Stepwise edits to a minibinder against SpoVG

The target was the putative septation protein SpoVG from Eubacteriales.

Target sequence: MAKAQTQAAKQAAPEKTAEQNPVNYDVRIFNAKSSGTQRATASVNINGAFAVRGVKVLESNKGLFVAMPQYKVGSEYKDICFPCTKESREQFNAAVMKAYEQTLSQTHTQAEAPTPQRTQTMSGQSM

Starting binder sequence: DDDDDDDDINELLIALGELKEALADDDREAAKEAIKAVRKIFKKMKDSPKVKFYRKQYKKYYKKFAAKQS

Predicted starting complex, target first:
Amino acid sequence: MAKAQTQAAKQAAPEKTAEQNPVNYDVRIFNAKSSGTQRATASVNINGAFAVRGVKVLESNKGLFVAMPQYKVGSEYKDICFPCTKESREQFNAAVMKAYEQTLSQTHTQAEAPTPQRTQTMSGQSM
Amino acid sequence: DDDDDDDDINELLIALGELKEALADDDREAAKEAIKAVRKIFKKMKDSPKVKFYRKQYKKYYKKFAAKQS
Repeated sequence: MAKAQTQAAKQAAPEKTAEQNPVNYDVRIFNAKSSGTQRATASVNINGAFAVRGVKVLESNKGLFVAMPQYKVGSEYKDICFPCTKESREQFNAAVMKAYEQTLSQTHTQAEAPTPQRTQTMSGQSM
Repeated sequence: DDDDDDDDINELLIALGELKEALADDDREAAKEAIKAVRKIFKKMKDSPKVKFYRKQYKKYYKKFAAKQS
């Protein structure tokens, strides 16, 4: 492999900032709702090796919030576990929210025909 | 479970969670906004054993926030 690329091969140091160790999250959603303050509970399996149960999807005025399970310690509540870096927290939260939205889409499709966005096309009649 | 208390508790969980995250990220402005939210929620809640547990959790986070301001 003596052939160097044509040029611009020296981008390794300054432009490589991403953490390239993807964590696999397998999320299961329970009791999904499209309204209310508690939108779902979730269990998350991390890399097929570690399961977290009791995760909650809560609604705030700013959107959804992923709350970790807590336990009572003396006179306070503490998170049992949590992503301990900003990057892992963002990935964990995104995986849970994605699963929640996918579950809602399945529930909508199962329960009823889609149509709210197509109000002008009320021709659900025998077509 | 008490549906009315659950709504207030869920708002507390969100605001306290946001405060915890802001402190972990060293985001002082987000921490200030979360502190405001927590205090507003506490004002509308009556004292109860549940609220006391969350009030203690908040106090620990606030001490962490204040220590960074010194």

All structures and binding changes described here were computed predictions, not laboratory measurements.

The first step edited the binder with E21→Y/K50→P/Q57→N. In helix 1, E21 had contacted target F65 and formed a salt bridge with R89; in helix 3, K50 had grazed target Y77, and Q57 both Q70 and Y77. The result was a predicted gain, and this design became the incumbent. Y21 lay against F65 and R89, P50 made no lasting contact, and N57 hydrogen-bonded to the Y77 backbone. The aromatic ring and the new bond may both have helped.

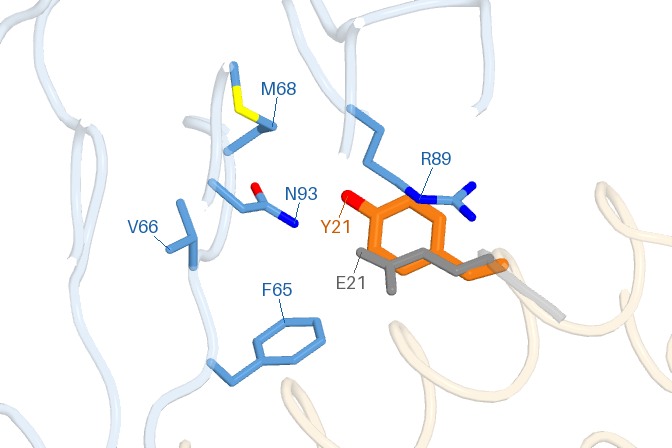
E21→Y near target F65 and R89, with the old side chain gray, the new one orange and target residues blue. Here and below, any dashes link polar atoms that lie close in one sampled model; the text counts only contacts that most of the models share.

Next came F53→R/K60→R in helix 3. F53 had rested on target K72, S75 and Y77, and K60 had paired with target E76. By the model, the variant was more likely to bind, and both edits were kept. R53 retained those neighbors and hydrogen-bonded to the G74 backbone, perhaps outweighing repulsion from K72. R60 preserved the salt bridge.

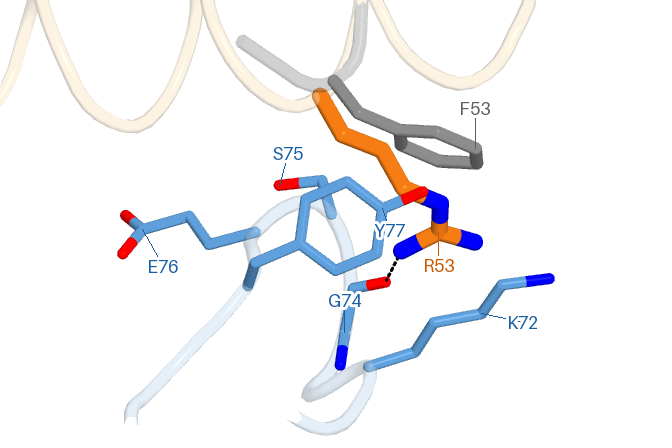
F53→R beside target K72, G74, S75 and Y77.

K56→N shortened a binder side chain that lay against target S75. This edit alone gave a predicted gain and was carried forward. N56 stayed against S75 and hydrogen-bonded to its backbone, suggesting that a short amide suited this loop.

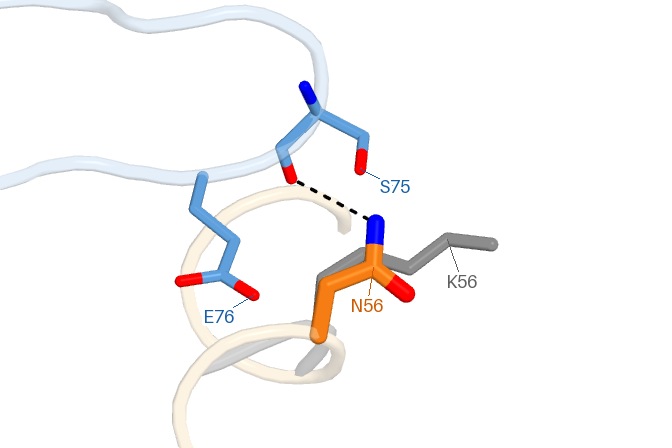
K56→N beside target S75 and E76.

Step 4 combined L13→S/Y21→D/N57→W. L13 had touched target L58, Y21 had covered F65 and R89, and N57 had contacted E76 while bonding to the Y77 backbone. A large predicted loss followed, leaving the incumbent in place. The binder docked differently: S13 still met L58, but D21 had no stable partner and W57 only brushed target Q38. Giving up the ring and the backbone bond may have unseated it.

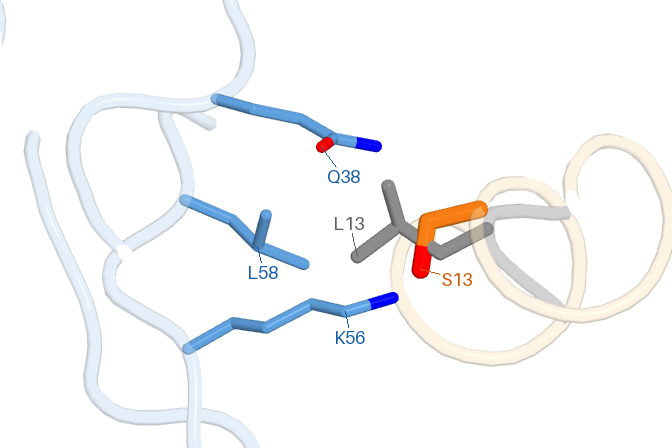
L13→S near target Q38, K56 and L58, with the old binder laid onto the new pose.

N10→H/D25→Q altered helix 1, where N10 had hydrogen-bonded to target T37 and touched L58, and D25 had contacted K86 and paired with R89. The model judged the variant far less likely to bind, and it was dropped. It could not be placed reliably, so any role for the lost charge or the bulkier histidine remained conjecture.

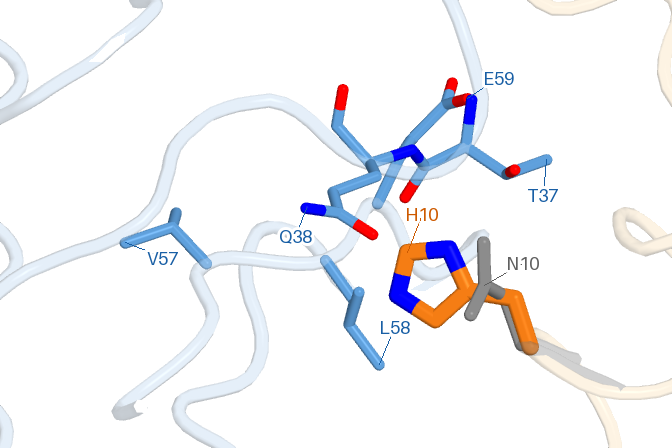
N10→H near target T37 and L58, with the variant laid onto the incumbent's pose.

In step 6, L13→Y/N57→R replaced the binder's leucine beside target L58 and its asparagine bonded to the Y77 backbone. The pair was rejected with a large predicted loss. Y13 reached target F65, A67 and Q70 and hydrogen-bonded to D79 and the M68 backbone, while R57 bonded to Q70 and paired with D79. These added contacts did not explain the result, although the original ones with L58 and Y77 were gone.

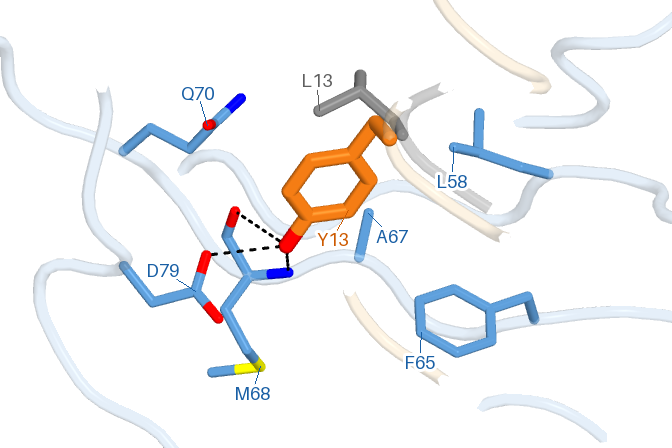
L13→Y among target L58, F65, A67, M68, Q70 and D79.

K20→M/Y21→K/N56→Y followed. K20 had formed a salt bridge with target D79, Y21 had lain on F65 and R89, and N56 had bonded to the S75 backbone. Binding became much less likely by the model, and the incumbent stood. No dependable pose emerged. Removing a charge pair, putting lysine near target R89 or crowding S75 could each have contributed.

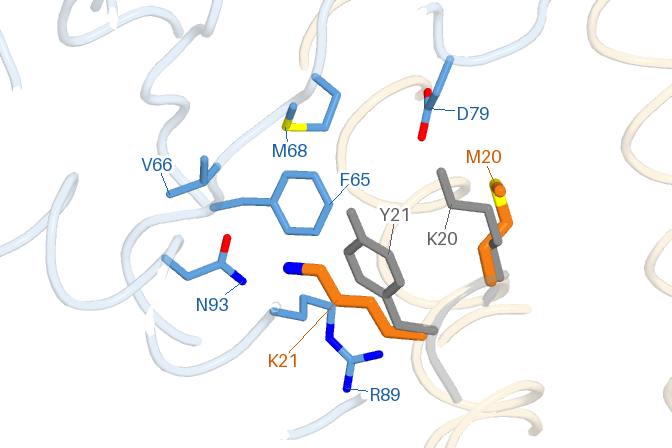
Y21→K and K20→M near target F65, D79 and R89, with the variant laid onto the incumbent's pose.

Step 8, D25→G/N57→L, changed the binder's partners for target K86 and R89 and for E76 and Y77. The predicted loss was large, the pose was uncertain, and neither edit was retained. Glycine cannot form a salt bridge and tends to destabilize helices, and leucine's side chain cannot hydrogen-bond, so either may have been responsible.

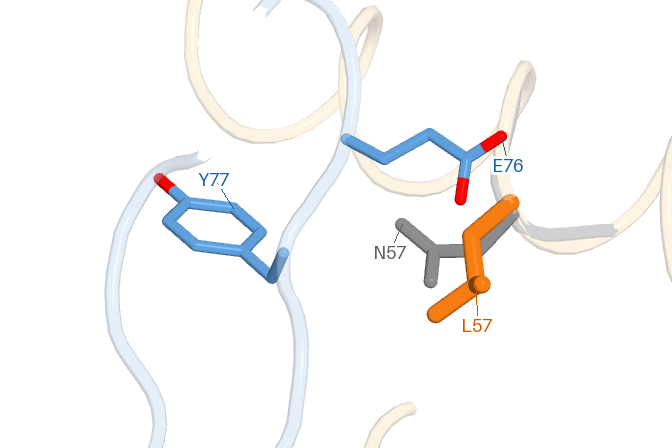
N57→L near target E76 and Y77, with the variant laid onto the incumbent's pose.

G17→L/Y54→Q involved a helix 1 glycine that skimmed target F65 and a helix 3 tyrosine that bonded to Q70 and leaned on Y77. This variant was far less likely to bind, by the model, and was set aside. L17 met F65 and Q54 kept both partners, but binder Y21 lost F65, P50 lost a contact with Y77, and N57 lost E76. The added bulk at 17 or the missing ring at 54 may have disturbed the fit.

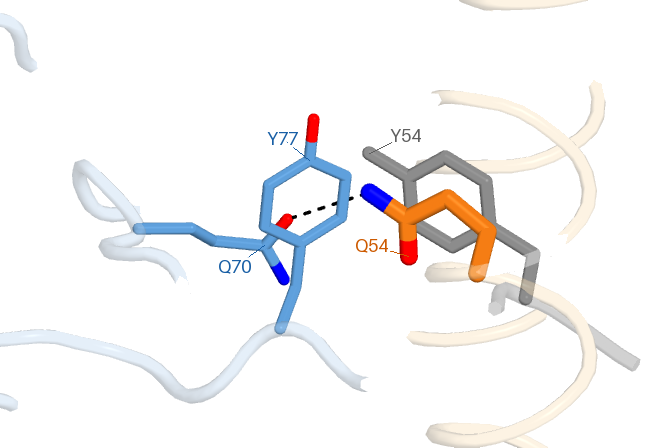
Y54→Q beside target Q70 and Y77.

Step 10 applied L13→Y/D25→N to the residues facing target L58 and the basic K86 and R89. The incumbent was retained after a large predicted loss. Y13 again reached toward M68 and D79, whereas N25 held no steady contact. Since asparagine resembles aspartate in size, the missing charge was a plausible cause, but Y13 could not be excluded.

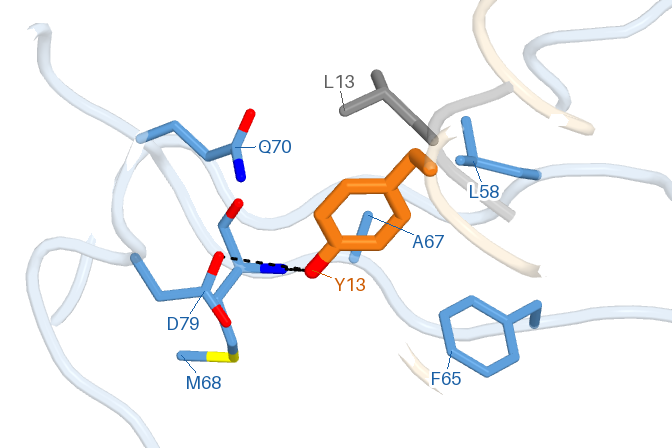
L13→Y near target F65, A67, M68, Q70 and D79.

In D2→P/L13→R/A24→M, only L13, beside target L58, had been in regular contact; D2 lay in a loop and A24 in helix 1. The model predicted a gain, making this the incumbent. P2 stayed clear of the target. R13 touched Q70 and bonded to the M68 backbone despite nearby target K56. M24 settled against F82 and C84, and binder K20 also met F82. Covering this hydrophobic patch plausibly helped, though no edit was isolated.

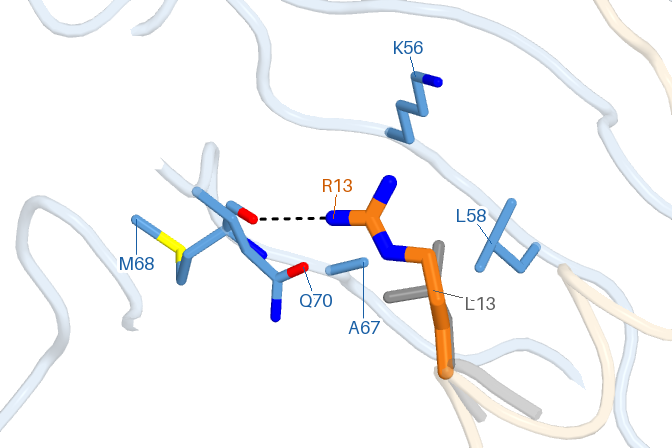
L13→R near target K56, L58, M68 and Q70.

Step 12 introduced N10→K/R13→T/E18→K. N10 had bonded to target T37 and R13 to the M68 backbone, while E18 had touched F65 and paired with target K62. The variant was less likely to bind, by the model, and was discarded. K10 contacted T37, Q38 and L58 without the hydrogen bond, T13 made only glancing contacts, and K18 kept F65 but not the salt bridge. The combined removal of these polar links was a likely cause.

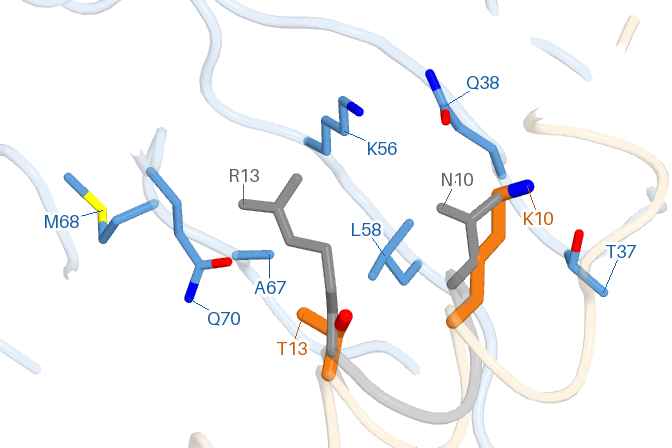
N10→K and R13→T near target T37, Q38, L58 and M68.

E11→R/I14→A changed an unengaged helix 1 glutamate and an isoleucine lying across target L58, E59, S60 and F65. Both edits entered the incumbent with a predicted gain. R11 reached T37, A14 kept all those neighbors but E59, and binder E18 gained a hydrogen bond to S60. The smaller side chain may have let the helix sit more snugly.

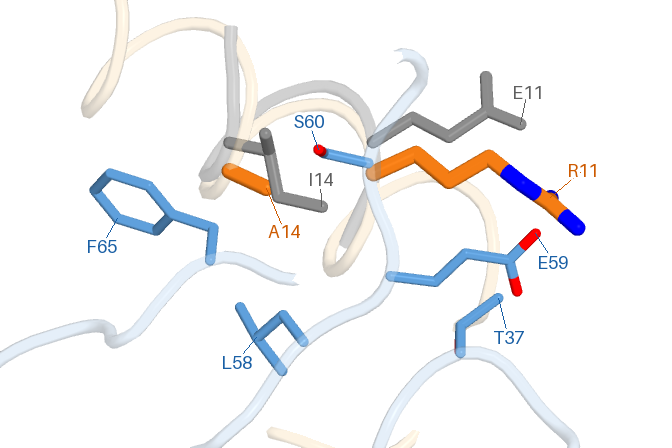
I14→A and E11→R near target T37, L58, S60 and F65.

Step 14 was D7→N/E33→D. D7 had hydrogen-bonded to target T37, and E33, in helix 2, had paired with target K62. Predicted binding was essentially unchanged, so the incumbent remained. N7 kept the bond, which apparently needed no charge. D33 scarcely reached K62, a loss possibly offset by a new salt bridge between binder D5 and target K33.

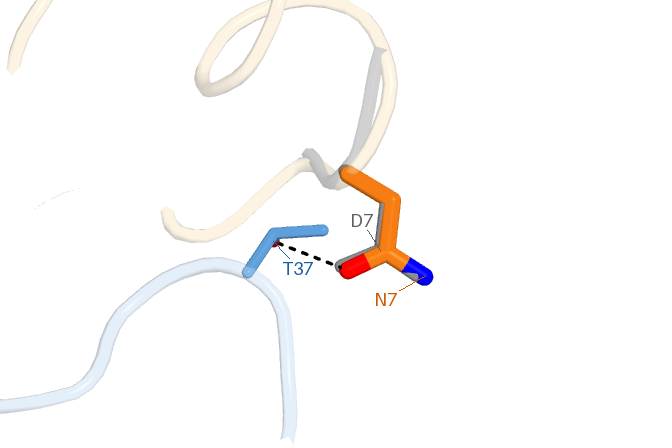
D7→N beside target T37.

R13→V/E18→A trimmed two binder residues: R13 had touched target L58 and Q70 and bonded to the M68 backbone, and E18 had touched F65 and bonded to S60. The model saw little difference, and the edits were not adopted. V13 retained only L58 and A18 just grazed F65, so neither hydrogen bond appeared essential in this background.

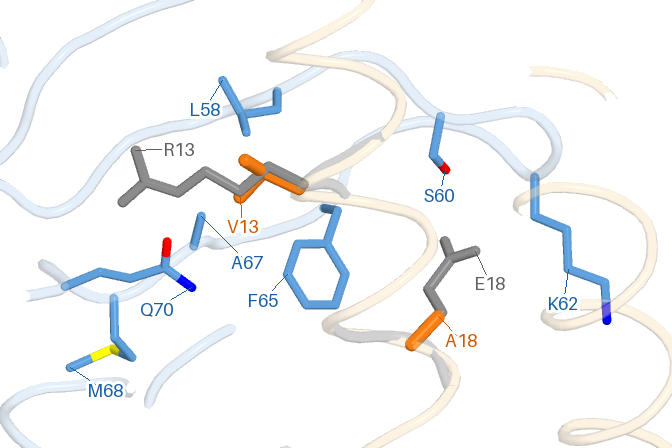
R13→V and E18→A near target L58, S60, F65, M68 and Q70.

P49→E altered a helix 3 residue with no persistent target contact. It was neutral in the prediction and left the incumbent unchanged. E49 likewise found no partner, consistent with a position outside the interface.

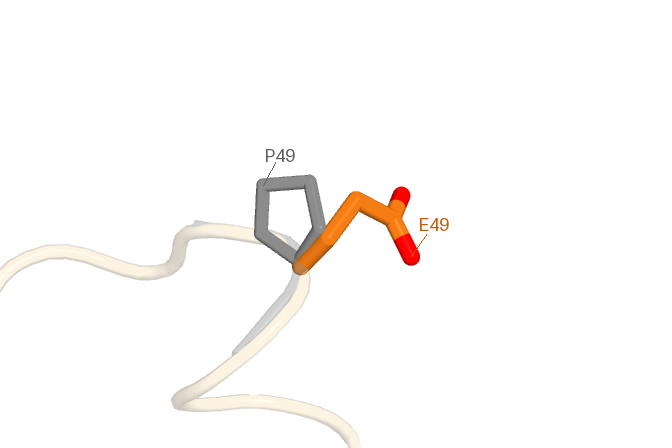
P49→E, with no target residue close enough to be drawn.

The best design carried the edits from steps 1, 2, 3, 11 and 13. It had a confidently modelled interface and showed a large predicted gain over the start.

Final binder sequence: DPDDDDDDINRLRAALGELKYALMDDDREAAKEAIKAVRKIFKKMKDSPPVKRYRNNYKRYYKKFAAKQS

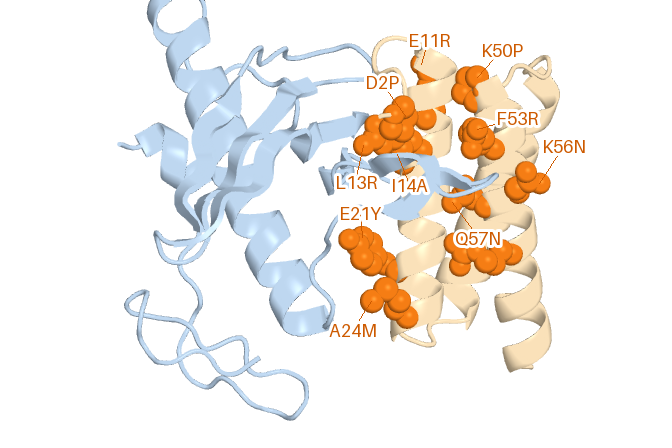
The final complex, with the target pale blue, the binder pale orange and side chains differing from the start as orange spheres.

Overall, the predictions favored a binder gripping SpoVG with helices 1 and 3. In helix 1, they favored hydrogen-bonding side chains at 7 and 10 for target T37, a small residue at 14 against L58 and F65, tyrosine at 21 over F65 and R89, and methionine at 24 against F82 and C84. Lysine at 20 and aspartate at 25 complemented target D79 and R89. In helix 3, they favored asparagines at 56 and 57 and arginine at 53 for the target backbone from G74 to Y77, tyrosine at 54 against Y77, and a basic residue at 60 for E76. Binder positions 7, 13, 18, 33 and 49 tolerated some variation.

The predictions disfavored designs that removed the charge at 25, replaced N10, Y21 or N57, put tyrosine at 13 or 56, or paired leucine at 17 with glutamine at 54. Each of these was tested only alongside other edits, so their individual costs remained uncertain.